# Mutating a minibinder against a Bdellovibrio HPt domain-containing protein

The target, from an HPt domain-containing protein of Bdellovibrio sp. NC01: MHDPELLVTVEDLLRLRELDGGEMELMKSVSDYFFKTIFQDFERIQKLNEQEKLFEAQEEAHRLRASCLSLGLRPLGELFGAIEKNFVLWDEHGRREHLVRIEFCLNQSTKELSKVLESLLG

The starting 63-residue minibinder: MTEKEKLIDEAVEEEVKNNPDADDFAASIATLLELKRRGKDVNADSMELIDKLVREYYKARRR

Folding the sequences together gives this model.
């Protein structure tokens, strides 16, 4: 979990630049939105878990997986994908352990993404 | 509703209609690109509104 290169796949970020004709507006717009919202969105999943609203947590995790993958955050995206697949199958202890794992990965992934974006956006 | 907000709503509706099985966030990115192609400024606020509308349109379809 402490290998920064594994947390962010730069090629995925560069695809946003390719889509944008070589410009950086799409990448910046998407990443700014992600930073603005990701911690609140994760907190929402935690609250849904506490309320035993597991299908709603799975729906939110589906969305968060996609946002992570669009920015190259593949390990974090896989952890959200595991919610999508498994939350209704796990007991409360298993769900809580997984959310702790996500919290750690989220903090590391956002720090690494900030560094990579800083180098790409100038 | 502002002119930009109306354009965003129309662009989202069209994207969802044409791509009913697409990933929600991919549809949001595609819509953001369409706005830029139409000469509109894009930023995190544009993305936020797009993402909100995309989720609403797909939720209505997926019930």
């Amino acid at each position: 979990m402490h290998d920064p290169e594994l947390l962010v796949t730069v090629e995925d970020l560069l695809r946003l630049r390719e889509l944008d004709g070589g410009e950086m507006e799409l990448m910046k717009s998407v990443s700014d939105y992600f930073f603005k919202t990701i911690f609140q969105d994760f907190e929402r999943i935690q609250k849904l878990n506490e309320q035993e609203k597991l299908f709603e947590a799975q729906e939110e995790a589906h969305r968060l997986r996609a946002s992570c993958l669009s920015l190259g955050l593949r390990p974090l995206g896989e952890l959200f994908g595991a919610i999508e697949k498994n939350f209704v199958l796990w007991d409360e202890h298993g769900r809580r352990e997984h959310l702790v794992r996500i919290e750690f990965c989220l903090n590391q992934s956002t720090k690494e993404l900030s560094k990579v974006l800083e180098s790409l956006l100038g | 509703m502002t002119e930009k907000e109306k354009l965003i709503d129309e662009a989202v509706e069209e994207e969802v209609k044409n791509n009913p099985d697409a990933d929600d966030f991919a549809a949001s990115i595609a819509t953001l690109l369409e706005l830029k192609r139409r000469g509109k400024d894009v930023n995190a606020d544009s993305m936020e509104l797009i993402d909100k509308l995309v989720r609403e349109y797909y939720k209505a379809r997926r019930r």

The site was mostly helical. Binder helix 2 lay against target L19, L26 and V30, reaching target A66, S67 and S70 at one end and the acidic D20, E23 and E25 at the other. A binder loop hydrogen-bonded to target S29, and helix 3 covered target Y33 between the target's basic K36 and R63.

The structures were computed, not measured, so every effect on binding is a prediction. Each trial mutated the baseline, the best design so far, and its mutations were carried forward only if it improved on that design.

## Trial 1: E48D and R55E

Together, these mutations lowered predicted affinity. Shortening binder E48 preserved contact with target Y33 but lost the salt bridge to target K36. Binder R55 had rested against target R63 despite their like charges; glutamate, though complementary, hardly reached it.

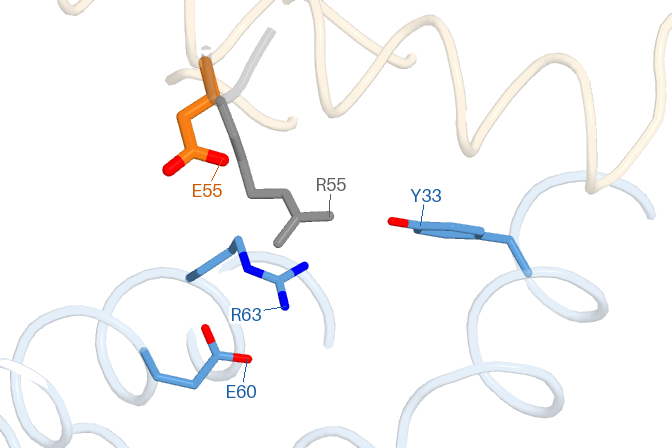
R55E near target Y33, E60 and R63, with the old side chain gray, the new one orange and target residues blue. Here and below, any dashes link polar atoms that lie close in one sampled model; only those that persist from model to model count as bonds in the text.

## Trial 2: V42R and A44L

Given V42R and A44L, binding was expected to be greatly diminished. Binder V42 had touched target E25, and binder A44 had sat against target D32 and Y33. Larger side chains may have crowded the interface, but no reliable pose emerged to show it.

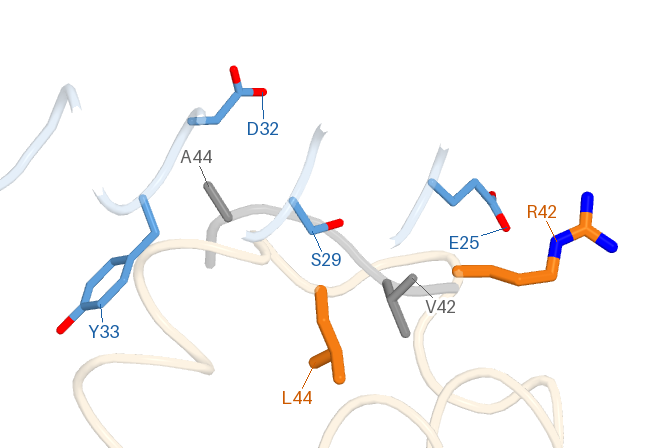
V42R and A44L laid onto the earlier pose, near target E25, S29, D32 and Y33.

## Trial 3: D51K and R55Q

With D51K and R55Q, computed affinity fell far below the baseline, and the binder's placement became uncertain. Binder D51 had hydrogen-bonded to target Y33 and paired with target R63, so lysine plausibly turned an attraction into a repulsion.

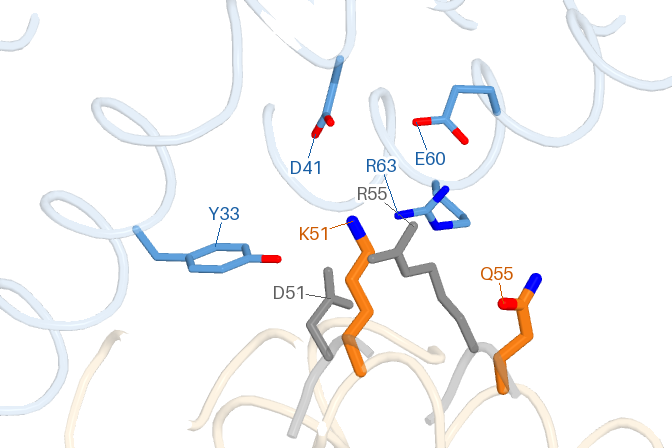
D51K and R55Q near target Y33, E60 and R63.

## Trial 4: A44L and E48L

I'd call this pair a loser for predicted binding. Binder L44 added contact with target K36, and binder L48 still met target Y33, but the salt bridges from binder positions 45 and 48 to target K36 disappeared. Extra packing apparently did not replace charge pairing.

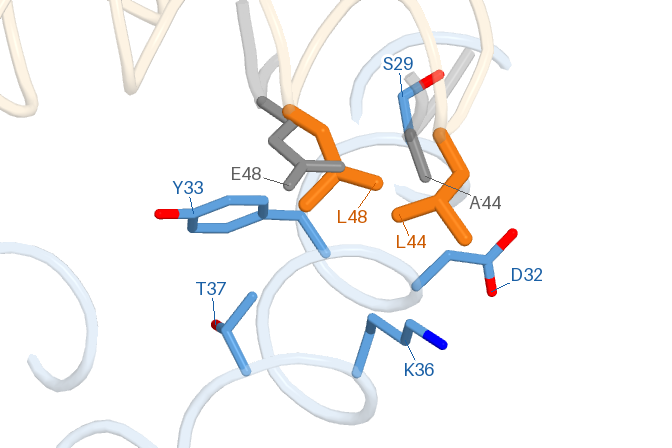
A44L and E48L near target D32, Y33 and K36.

## Trial 5: L32A and E48T

The predicted verdict on L32A with E48T was a severely impaired binder. Alanine only grazed target L26, which also lost contact with binder I29, while threonine gave up the salt bridge to target K36. A new contact between binder M47 and target S29 evidently could not compensate.

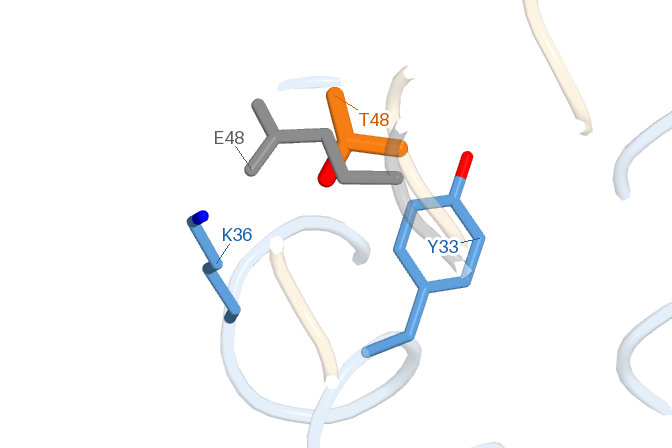
E48T beside target Y33 and K36.

## Trial 6: F25A and D51P

These mutations sharply lowered predicted affinity, leaving no dependable pose. Alanine removed the ring that had covered target V30, A66, S67 and S70. Proline removed the carboxylate facing target Y33 and R63, and may also have distorted helix 3.

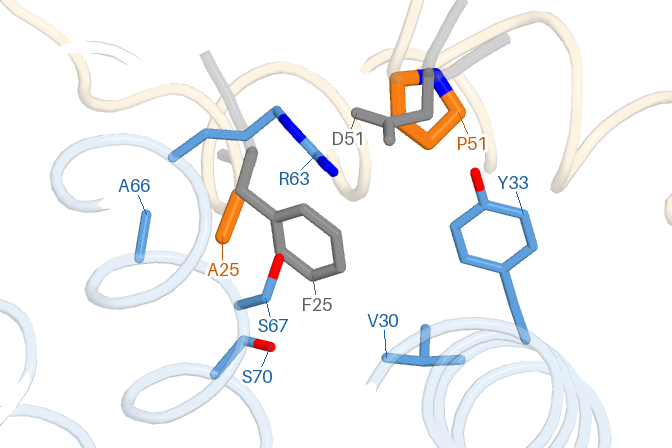
F25A and D51P near target V30, Y33, R63, A66, S67 and S70.

## Trial 7: I29T and D45E

Given I29T and D45E, weaker binding was expected. Threonine still touched target L26, although it offers a leucine less hydrophobic surface than isoleucine does. Binder E45 lost the salt bridge to target K36 despite keeping its charge.

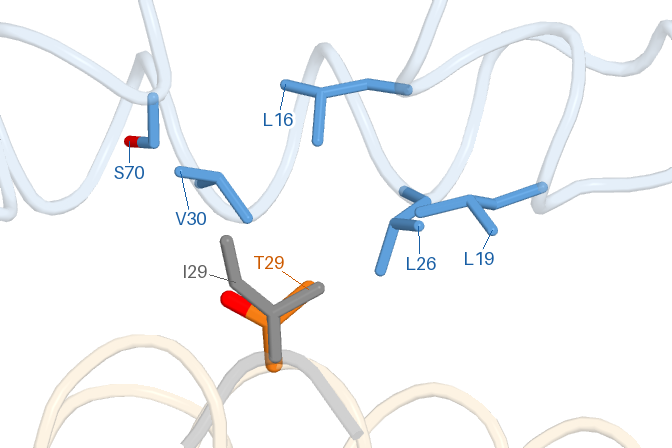
I29T near target L19, L26 and V30.

## Trial 8: D41K and V42L

With D41K and V42L, modelled affinity rose above the baseline. Binder L42 kept the backbone hydrogen bond to target S29 and added one to target E25. Binder position 41, previously without steady contact, now brushed that glutamate with a lysine. Better loop seating or a more suitable charge could explain the gain, and both mutations were carried forward.

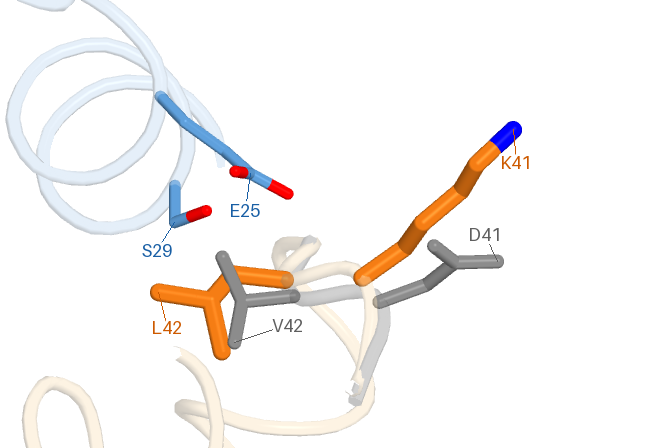
D41K and V42L beside target E25 and S29.

## Trial 9: D23A and K36Q

I'd call this pair a heavy loser for predicted binding. Binder D23 had only skimmed target H62 and A66, whereas binder K36 had formed salt bridges with target D20, E23 and E25. Losing that positive charge seemed the likelier cause, though the variant could not be placed reliably.

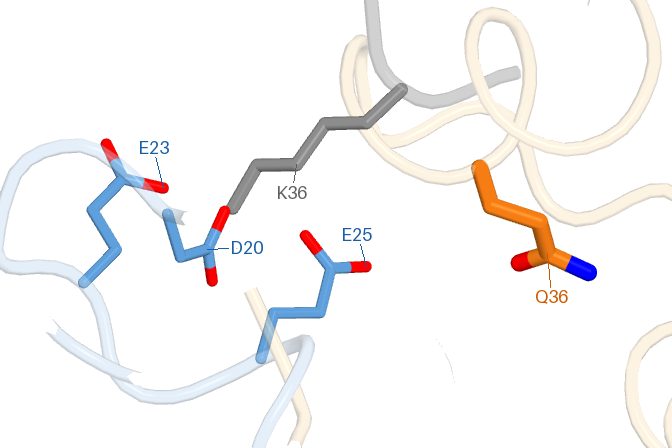
K36Q laid onto the earlier pose, near target D20, E23 and E25.

## Trial 10: K36M and A44H

The computed verdict here was a badly impaired binder, with no trustworthy pose. Methionine resembles lysine in shape but offers the target's acidic cluster no charge. Histidine may also have been too bulky beside target D32 and Y33.

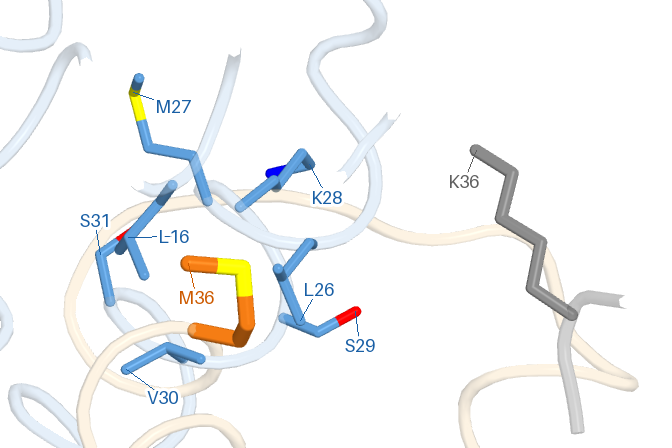
K36M laid onto the earlier pose, with target L16 and L26 through S31.

## Trial 11: F25Q and I50A

These mutations raised predicted affinity, and both entered the baseline. Glutamine retained phenylalanine's contacts with target A66, S67 and S70 and added hydrogen bonds to the serines, suggesting that an amide suited this polar patch. Elsewhere, binder L42 gained contact with target L26, and binder M47 with target V30. Binder position 50 made no lasting target contact before or after, but an indirect contribution remained possible.

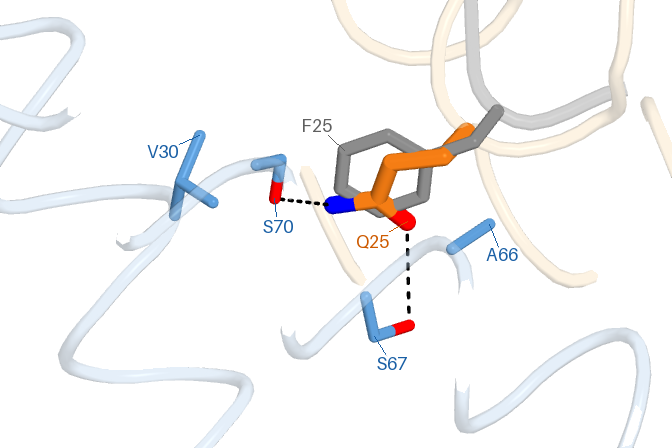
F25Q near target V30, A66, S67 and S70.

## Trial 12: N19L and M47A

Given N19L and M47A, much weaker binding was expected. The new leucine reached target L19 from a previously unengaged loop position. Trimming binder M47 kept contact with target Y33 but lost target V30, possibly leaving a hydrophobic gap.

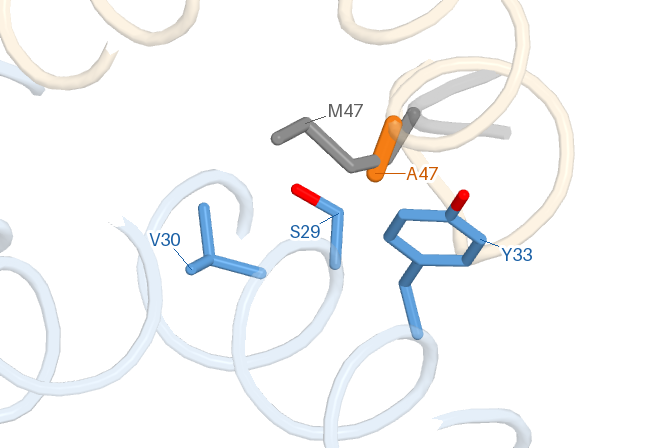
M47A near target S29, V30 and Y33.

## Trial 13: M47A and L53H

With M47A and L53H, computed affinity dropped far below the baseline. Binder A47 again failed to reach target V30, while binder position 53 had no steady target contact in either form. The repetition pointed toward methionine's importance, although histidine could have disturbed the binder's fold.

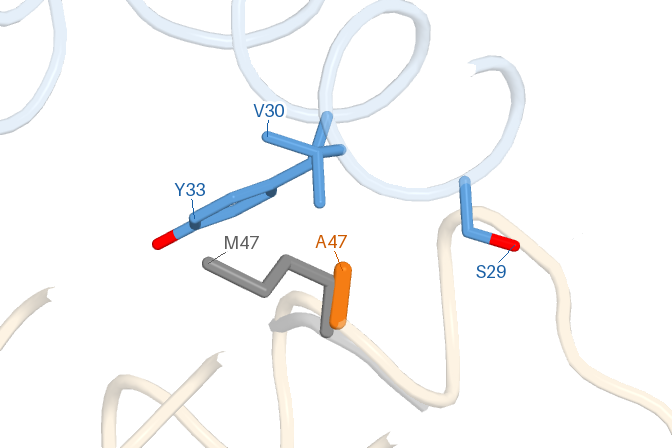
M47A beside target S29, V30 and Y33.

## Trial 14: Q25Y and R55Q

I'd rate this pair a major loss for predicted binding. Tyrosine reached target V30 but gave up the hydrogen bonds to target S67 and S70. Binder Q55 stayed against target R63 without the like charge, yet any relief was apparently outweighed.

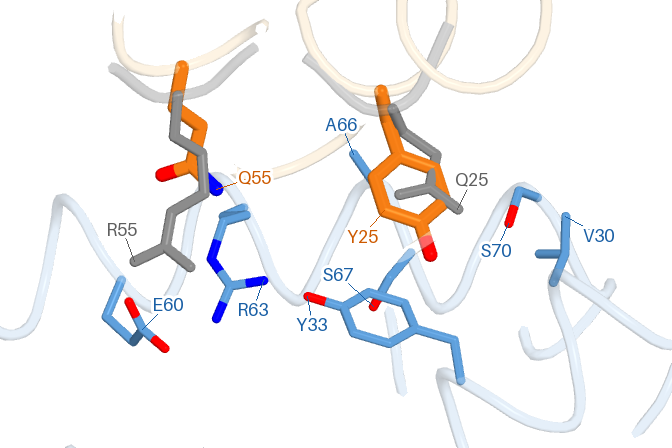
Q25Y and R55Q near target V30, R63, S67 and S70.

## Trial 15: N19L and L32M

The predicted verdict on N19L with L32M was a greatly impaired binder. Binder L19 again met target L19, and methionine preserved the contact with target L26. These contacts did not explain the decline.

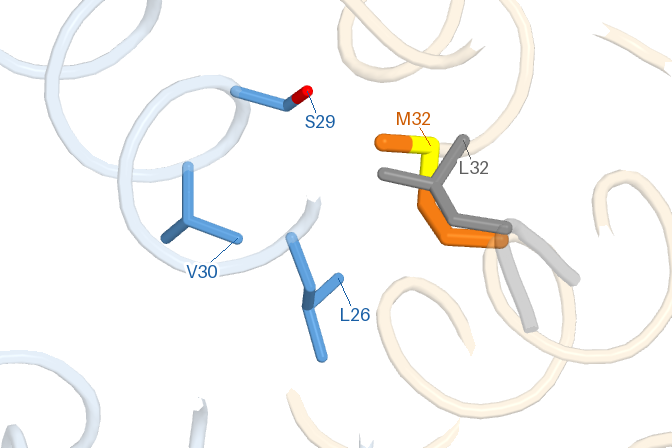
L32M near target L26, S29 and V30.

## Trial 16: D24Y and K36H

This pair steeply lowered modelled affinity. Tyrosine settled against target R63 and A66, where aspartate had only grazed the arginine, and binder R62 gained a salt bridge to target E59. However, histidine disengaged from the acidic cluster, binder L33 lost target L19, and binder L42 lost its backbone bond to target E25. Those losses probably dominated.

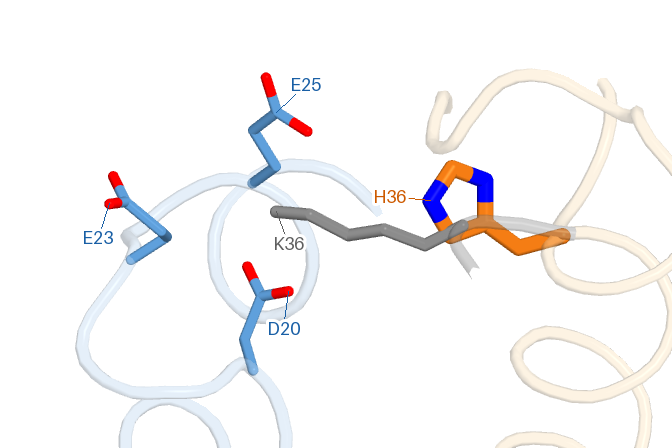
K36H near target D20, E23 and E25.

## Trial 17: L32M and M47A

Given L32M and M47A, binding was expected to be far weaker. Binder M32 kept target L26 and picked up target V30 as binder A47 lost it, while binder Q25 lost its hydrogen bond to target S67. Covering the valine from another position seemed a poor substitute.

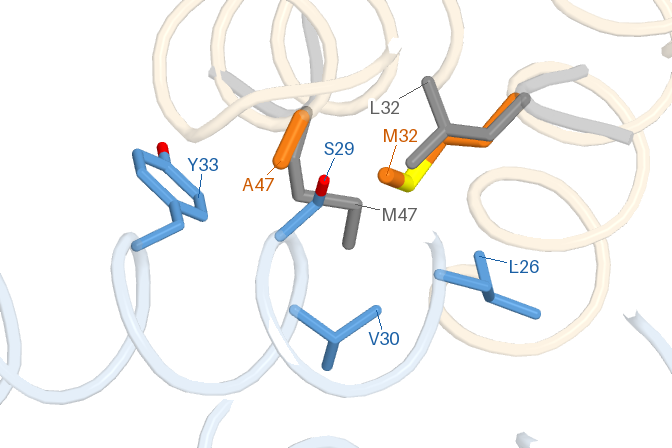
L32M and M47A near target L26, V30 and Y33.

## Trial 18: Q25I and E48Y

With Q25I and E48Y, predicted affinity sank far below the baseline, and the pose was unresolved. Isoleucine's side chain cannot hydrogen-bond to the target serines, and tyrosine lacks the charge that had paired with target K36. Either change could have contributed.

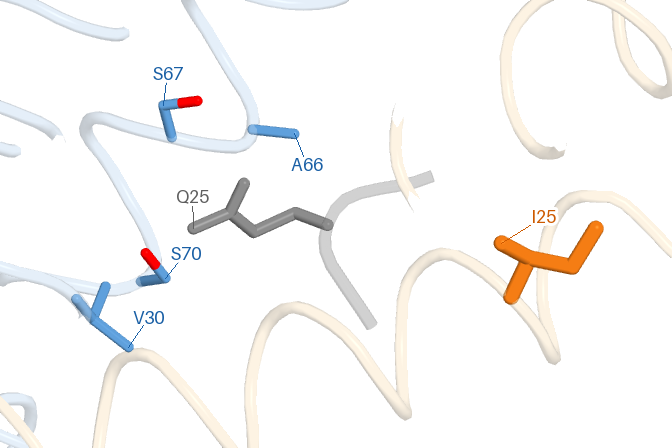
Q25I laid onto the earlier pose, near target V30, A66, S67 and S70.

## Trial 19: K36F and K41A

I'd call this pair a loser by a wide margin for predicted binding. It removed the binder lysine that bridged the acidic cluster and the one that brushed target E25. Lost charge pairing was a plausible cause, though there was no convincing pose to inspect.

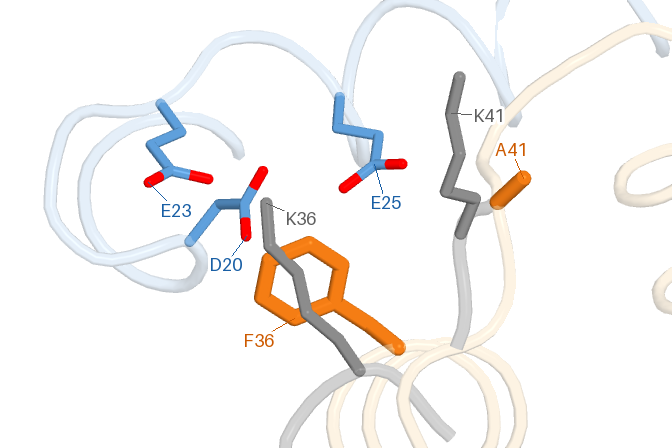
K36F and K41A laid onto the earlier pose, near target D20, E23 and E25.

## The final design

The best design came from trial 11 and carried F25Q, D41K, V42L and I50A. Its interface was confidently modelled, and its predicted binding was far better than the starting design's.

Its sequence: MTEKEKLIDEAVEEEVKNNPDADDQAASIATLLELKRRGKKLNADSMELADKLVREYYKARRR

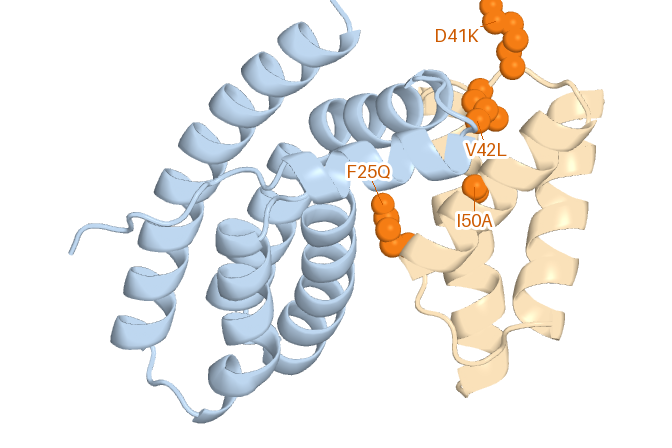
The final complex, with the target pale blue, the binder pale orange and the mutated side chains as orange spheres.

## What this target wants from a binder

Because mutations came in pairs, preferences at single positions remain inferences. The predictions favored lysine at binder position 36, facing target D20, E23 and E25, and a hydrogen-bonding glutamine at position 25, facing target S67 and S70. Between them, they favored hydrophobic binder residues: I29, L32 and L33 around target L26, and M47 reaching target V30 and Y33.

In the binder loop, the favored combination was K41 with L42, with backbone bonds to target E25 and S29. On helix 3, it was a small A44, acidic D45 and E48 paired with target K36, and binder D51 hydrogen-bonded to target Y33.

The predictions argued against neutralizing binder K36, trimming binder L32 or M47 to alanine, enlarging binder A44, or making position 25 hydrophobic. Even swaps between aspartate and glutamate lost salt bridges, so side-chain length deserves as much care as charge.